The starting design is an antibody Fv directed at a DUF2188 domain-containing protein. All structures and binding changes described here are computed, not measured.

Starting design: VH: QVQLVESGGGVVQPGRSLRLSCAASGFTFSSYDMHWIRQSPGKGLEWVAIIFFLENIKYYADSVKGRFTISRDNSKNTLYLQMNSLRAEDTAVYYCAKNLKVPGIFGYYMDVWGQGTTVTVSS VL: DIQMTQSPSTLSTSVGDRVTITCRASQSINSNLAWYQQKPGKAPKLLIYKASTLQSGVPSRFSGSGSGTEFTLTISSLQPDDFATYYCQQDYDGITFGQGTKLEIK

Target: MSIFATITDLSSGEVIERLGPFESATEGRTACAKAAGAVLMWQRAGYSWEAKEGGRVYQVPRDTVLEPEQE

Predicted structure:
Amino acid sequence: MSIFATITDLSSGEVIERLGPFESATEGRTACAKAAGAVLMWQRAGYSWEAKEGGRVYQVPRDTVLEPEQE
Amino acid sequence: QVQLVESGGGVVQPGRSLRLSCAASGFTFSSYDMHWIRQSPGKGLEWVAIIFFLENIKYYADSVKGRFTISRDNSKNTLYLQMNSLRAEDTAVYYCAKNLKVPGIFGYYMDVWGQGTTVTVSS
Amino acid sequence: DIQMTQSPSTLSTSVGDRVTITCRASQSINSNLAWYQQKPGKAPKLLIYKASTLQSGVPSRFSGSGSGTEFTLTISSLQPDDFATYYCQQDYDGITFGQGTKLEIK
């Protein structure tokens, strides 16, 4: 399973960076905490984990079966 | 002006297939997560599927998993729902919707909806 | 699944009244809640997201409150345009809607 984390600028809403691939949401959240250099307070949102820190928003999809992009 | 227009609804027998389309305009379609939601007198509003703008990641309601496929064509600004093995309980008005995008706000809220297209599955 | 239960199912009321509609979640959903308005033959319209944030273009007589399991939509002074069905929707875990509250003219 390939999961990517997204880092978004809080004020503009633009994607700053994408982290991954990861095999789990836990791995993705760990990588986000390292990138932030801070403890992240995660909460659920729909099918994702989300955290805000230092003017950025971190999002990691939850572990689910993902369908691949059409060829 | 942000606009979504569904098409492809109709009357079909159980076990058959339909493909719904949703034509988008007035916004950068490729930058938004998109939903399908359906509404029936028996079950009310029911979320069906989401496709993320990033990597085209997809999630489905349990009631449609394995039968329905959400997809998008960013070059045509069009969202699709392929509905296979249709059942009577799939009878509903189907809406496509744009996910809200506000800086600093993450959530799955539908801020623009199409007019809906009606799917009737009956013998 | 998180179940969303609205009360009342139907509310008869008059122009100028203060209206309160309640939405209850089967478990805590923090503030992960939206309110929608739907008129006959039309798609739902987003009114409020994150429990209390008013969507752009929505009249200020609409407000939302609550967190955890109990949420309220309030219309401070009902206008003729406000007779409709109102739905809540959670996005804490998956996406589910309440069954709706129909607001009727008395």
């Amino acid at each position: 399973m390939s999961i990517f984390a997204t880092i978004t600028d809080l004020s503009s809403g633009e994607v700053i960076e994408r982290l991954g691939p990861f095999e789990s949401a836990t791995e993705g959240r760990t990588a986000c905490a390292k990138a932030a250099g801070a403890v992240l307070m995660w909460q659920r949102a729909g099918y994702s984990w989300e955290a805000k820190e230092g003017g950025r928003v971190y999002q990691v999809p939850r572990d689910t079966v993902l369908e691949p992009e059409q060829e | 002006q942000v606009q979504l227009v569904e098409s492809g609804g109709g009357v079909v027998q159980p076990g058959r297939s339909l493909r719904l389309s949703c034509a988008a305009s007035g916004f950068t379609f490729s930058s938004y997560d998109m939903h399908w939601i359906r509404q029936s007198p028996g079950k009310g509003l029911e979320w069906v599927a989401i496709i993320f703008f990033l990597e085209n990641i997809k999630y489905y309601a349990d009631s449609v998993k394995g039968r329905f496929t959400i997809s998008r064509d960013n070059s045509k600004n069009t969202l699709y729902l392929q509905m296979n093995s249709l059942r009577a309980e799939d009878t509903a008005v189907y809406y496509c919707a744009k996910n809200l995008k506000v800086p600093g706000i993450f959530g799955y809220y539908m801020d623009v909806w199409g007019q809906g297209t009606t799917v009737t599955v009956s013998s | 699944d998180i179940q969303m239960t609205q009360s009342p199912s139907t509310l008869s009321t008059s122009v100028g009244d203060r209206v309160t509609i309640t939405c209850r979640a089967s478990q805590s959903i923090n503030s992960n809640l939206a309110w929608y308005q739907q008129k006959p033959g039309k798609a739902p319209k987003l009114l409020i997201y994150k429990a209390s944030t008013l969507q752009s273009g929505v009249p200020s007589r609409f407000s939302g409150s609550g967190s955890g399991t109990e949420f309220t939509l309030t219309i401070s002074s009902l206008q003729p345009d406000d007779f409709a069905t109102y739905y809540c929707q959670q996005d804490y875990d998956g996406i589910t809607f309440g069954q709706g509250t129909k607001l009727e003219i008395k």

Numbering runs sequentially along each chain. The Fv sits around the target's G46–Y47 loop. Light CDR-L3 hydrogen-bonds to the backbone of target G46 and forms salt bridges with target R44 and R62, while heavy W47, heavy Y59 and light I95 rest against target Y47. Heavy CDR-H3 lies across the neighbouring strands, and heavy CDR-H2 reaches target T6, R18 and L66.

The first mutant is heavy I57M, in CDR-H2, where the isoleucine touches target L66. It is predicted to enhance affinity and becomes the running best. The methionine keeps that contact and adds target I3, F4 and P61, and heavy L54 also meets target F4. A longer, flexible side chain probably reaches further into this hydrophobic patch.

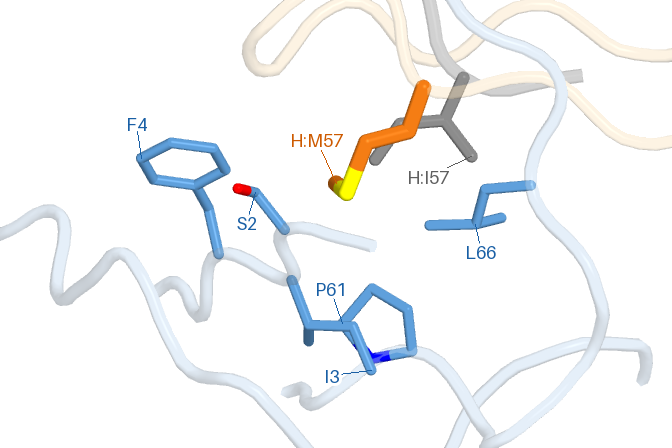
Heavy I57M near target I3, F4, P61 and L66, with the old side chain gray, the new one orange and target residues blue. Each close-up shows one of several predicted models, with close polar atoms joined by dashes; the description keeps to bonds found in a majority of the models.

Light D93E and G94T come together in CDR-L3, where D93 pairs with target R44 and R62 and G94 bonds to the backbone of target G46. The mutant is modelled to engage less strongly than the running best. No reliable pose emerges. The charge is retained, so the longer acid or the branched threonine may fit this loop poorly.

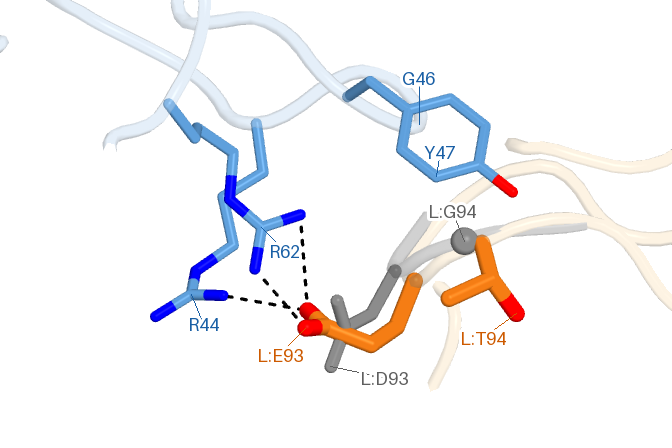
Light D93E and G94T with target R44, G46, Y47 and R62.

Heavy F106V and Y108F both change CDR-H3. F106 lies on target A45, S48, E50 and Q59, while Y108 covers target A45, G46 and S48 and hydrogen-bonds to S48 and Q59. In the prediction, the pair far outperforms the running best, and both are carried forward. V106 keeps its contacts except target S48, and F108 loses the hydrogen bonds but gains target Y47. Less bulk may let the loop settle better, though this mutant cannot apportion the credit.

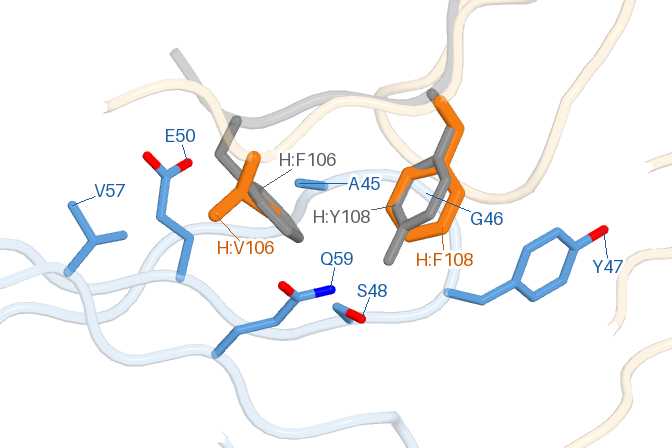
Heavy F106V and Y108F with target A45–S48, E50 and Q59.

Heavy E55I replaces a CDR-H2 glutamate that now leans on target F4. According to the prediction, it makes the binder far worse at holding the target. The complex has no dependable pose. Isoleucine might seem a natural partner for phenylalanine, and the contacts do not explain the loss.

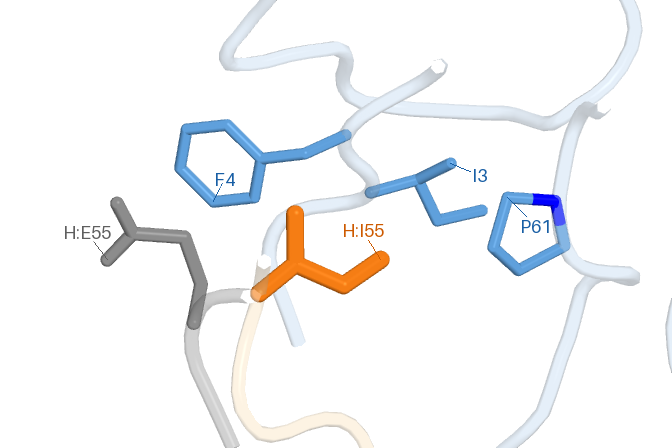
Heavy E55I, laid onto the earlier design's pose, with target I3, F4 and P61.

Heavy G104F is combined with light K50R. The CDR-H3 glycine's backbone bonds to target L10 and K52, while the CDR-L2 lysine has no consistent partner. With both applied, predicted binding is greatly reduced. Heavy F104 meets target L10 and S11 but loses the bond to K52. Light R50 pairs with target E50 yet sits near the positive target K52. Lost glycine flexibility or charge repulsion could be responsible.

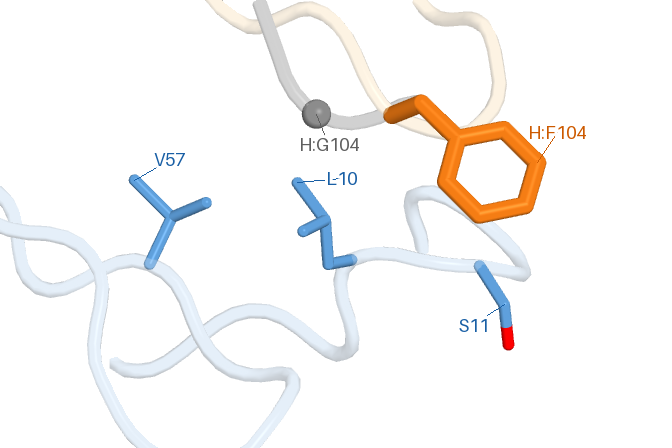
Heavy G104F with target L10, S11 and V57.

Light D91L and Y92T alter CDR-L3 residues that both bond to the backbone of target G46, with Y92 also resting on target R44. The mutant's computed binding falls far below the running best. It yields no trustworthy pose. These backbone bonds may depend on side chains that hold the loop in shape.

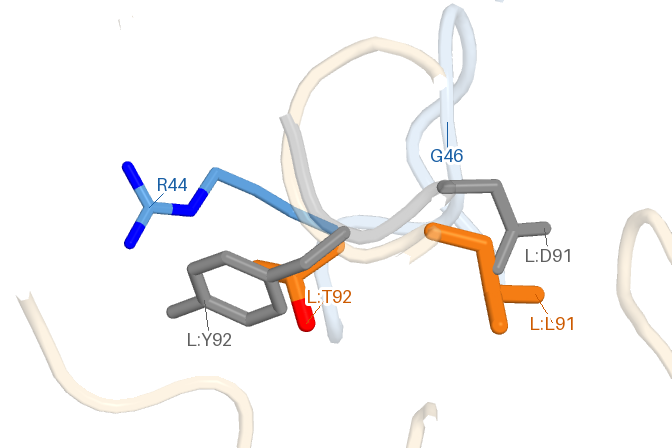
Light D91L and Y92T with target R44 and G46.

Light Y92Q changes only the tyrosine that touches target R44 and G46. It is predicted to lower affinity sharply. Again the pose is unresolved. Glutamine can form hydrogen bonds, but it lacks the flat ring that probably supports the arginine.

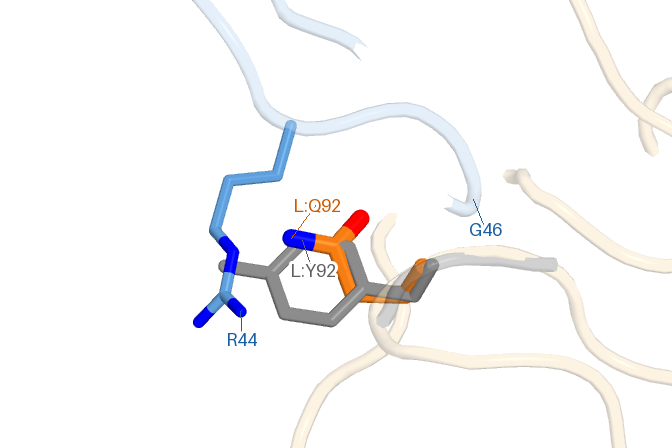
Light Y92Q with target R44 and G46.

Heavy I105F changes a CDR-H3 residue with no lasting target contact. The mutant is modelled to engage far more strongly than the running best and takes its place. The ring only grazes target E50, K52 and V57, but heavy V106 gains a backbone hydrogen bond to target E50 and light D93 lies against target R44. The benefit may be indirect, through a better-positioned loop.

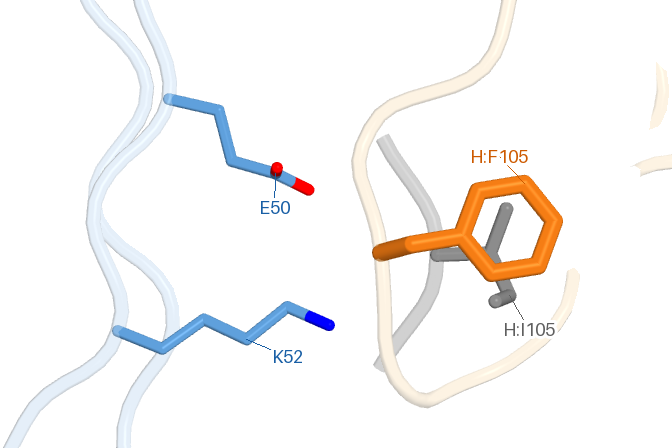
Heavy I105F with target E50 and K52.

Heavy L54H replaces a CDR-H2 leucine that touches target F4 and R18. Its predicted standing is below the running best. Histidine keeps target R18, but both it and heavy M57 lose target F4, while light N30 gains a hydrogen bond to target Q43. The more polar ring probably suits the hydrophobic patch less well.

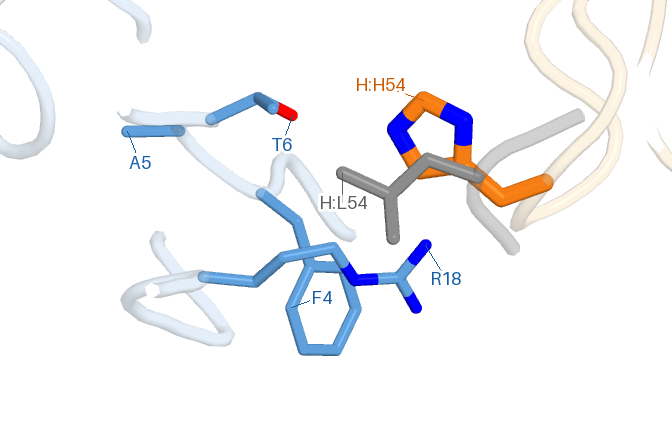
Heavy L54H with target F4, T6 and R18.

Heavy Y59M is paired with heavy V106R. In CDR-H2, Y59 touches target Y47, P61 and T64 and hydrogen-bonds to the backbone of target R62, while V106 sits on target A45, E50 and Q59. According to the prediction, the pair leaves the binder far worse at holding the target. No convincing pose forms. Methionine cannot replace the tyrosine's hydroxyl, and arginine may be too large despite the nearby acid; either could account for it.

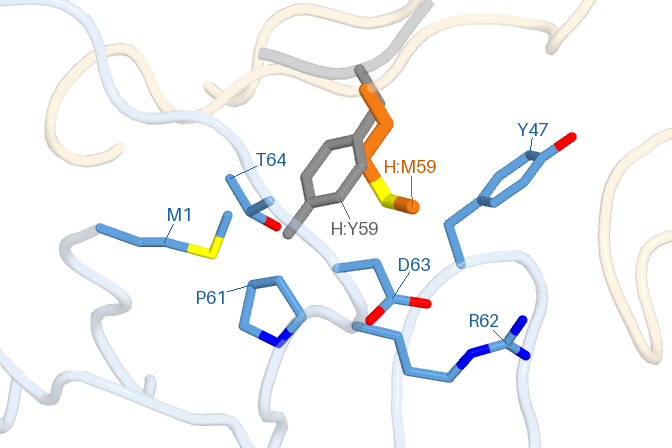
Heavy Y59M with target Y47 and P61–T64.

Heavy V106F restores the original residue where valine touches target A45, E50 and Q59. With it applied, binding is expected to be much reduced. The ring adds target S48, but the backbone bond to target E50 disappears and heavy F108 loses target Y47. This isolates a preference for valine in the current loop, probably because bulk displaces its neighbours.

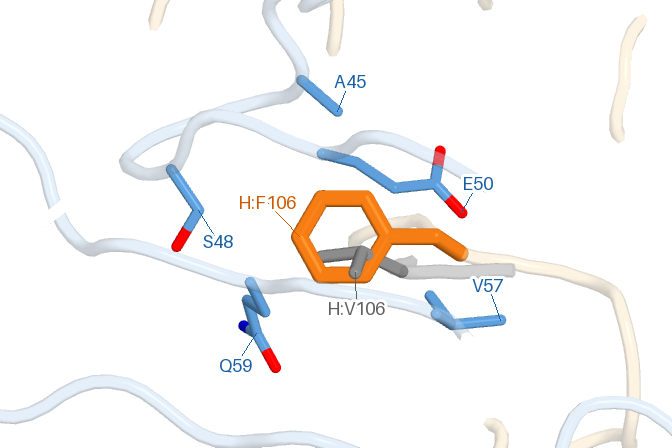
Heavy V106F with target A45, S48, E50 and Q59.

Heavy F52K and F108D replace a CDR-H2 ring on target P61 and the CDR-H3 ring covering target A45 through S48. The mutant's predicted binding greatly underperforms the running best. The pose shifts: heavy K52 only brushes target Q59, heavy D108 hardly reaches target A45 and G46, and heavy L54 and M57 leave target F4. Charged groups probably substitute poorly at one or both of these packed sites.

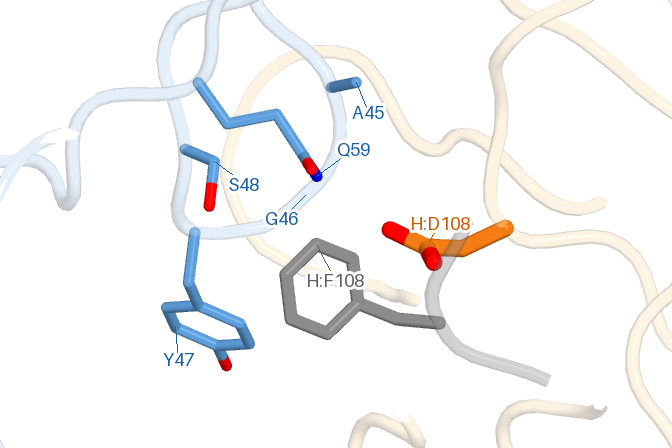
Heavy F108D with target A45–S48 and Q59.

Light G94D adds a side chain to the glycine that bonds to target G46. It is predicted to be strongly affinity-lowering. The aspartate touches target Y47, but the backbone bond is gone. Together with the earlier threonine mutant, this suggests that the close approach needs glycine.

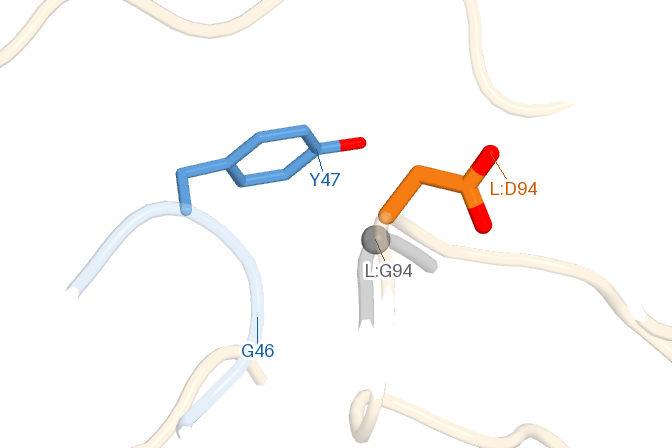
Light G94D with target G46 and Y47.

Heavy F52Y adds a hydroxyl to the ring on target P61. The mutant is modelled to engage far less strongly than the running best. Tyrosine keeps that contact and hydrogen-bonds to target S48 and the backbone of target Y47, but heavy E55 and M57 lose target F4, and heavy P103 loses target G13. Accommodating the hydroxyl may cost more packing than its bonds repay.

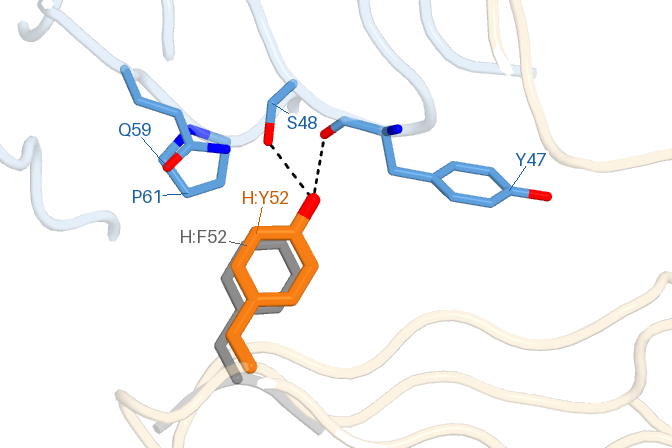
Heavy F52Y with target Y47, S48, Q59 and P61.

Heavy F105L comes with light D93S. The phenylalanine skims target E50, K52 and V57, and the aspartate pairs with target R44 and R62. The pair's computed standing is far below the running best. Its pose is uncertain. Serine cannot form the salt bridges and leucine may not position CDR-H3 as the ring does, but the effects cannot be separated.

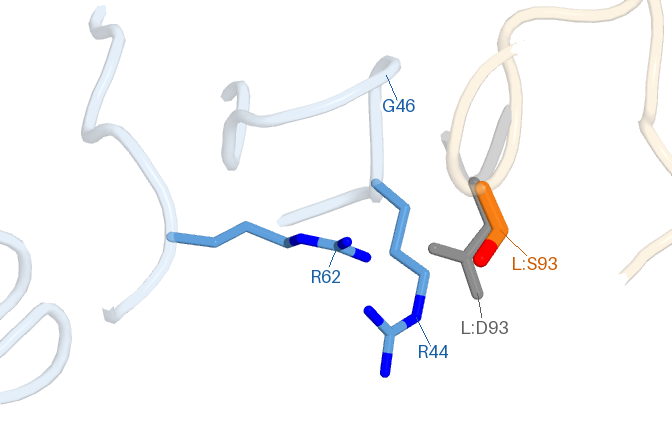
Light D93S, laid onto the earlier design's pose, with target R44, G46 and R62.

Light Y92E puts an acid in place of the tyrosine that rests on target R44 and bonds to target G46. According to the prediction, the binder becomes far worse at holding the target. No credible pose results, despite the complementary charge. As with glutamine and threonine, the missing ring is the likely cause.

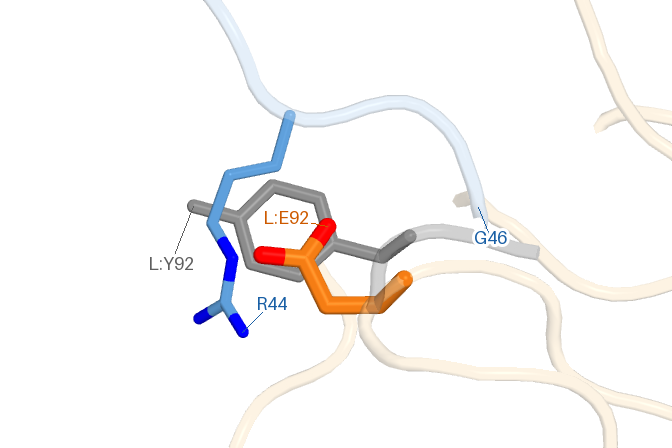
Light Y92E with target R44 and G46.

The best design overall carries heavy I57M, I105F, F106V and Y108F, with the light chain unchanged. It is predicted to bind far better than the start, with a confidently modelled interface.

Final design: VH: QVQLVESGGGVVQPGRSLRLSCAASGFTFSSYDMHWIRQSPGKGLEWVAIIFFLENMKYYADSVKGRFTISRDNSKNTLYLQMNSLRAEDTAVYYCAKNLKVPGFVGFYMDVWGQGTTVTVSS VL: DIQMTQSPSTLSTSVGDRVTITCRASQSINSNLAWYQQKPGKAPKLLIYKASTLQSGVPSRFSGSGSGTEFTLTISSLQPDDFATYYCQQDYDGITFGQGTKLEIK

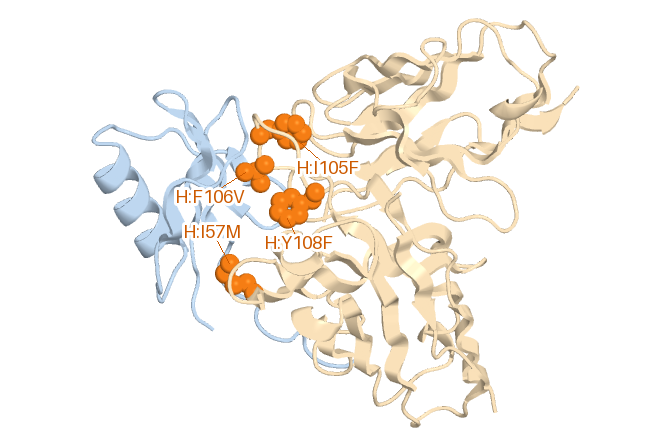
The final complex, target pale blue and binder pale orange, with side chains that differ from the start as orange spheres.

The predictions favor a binder that holds target G46 through the backbone of light CDR-L3, with tyrosine at light 92 against target R44 and glycine at light 94. Aspartate at light 93 pairs with target R44 and R62, although it and light D91 were changed only alongside other mutations.

Across the target's strands, they favor a small hydrophobic residue at heavy 106 between phenylalanines at heavy 105 and 108, the last supported only by paired mutations. Around target I3, F4 and P61, they favor nonpolar packing from heavy F52, L54 and M57, with heavy E55 retained. Heavy Y59 and G104 also carry contacts and are best left in place on the available evidence.

The changes to avoid are bulk at heavy 106, a side chain at light 94, loss of the ring at light 92, and polar groups at heavy 52 or 54. On this target, a new hydrogen bond or salt bridge is not predicted to pay when existing packing or backbone bonds are lost with it.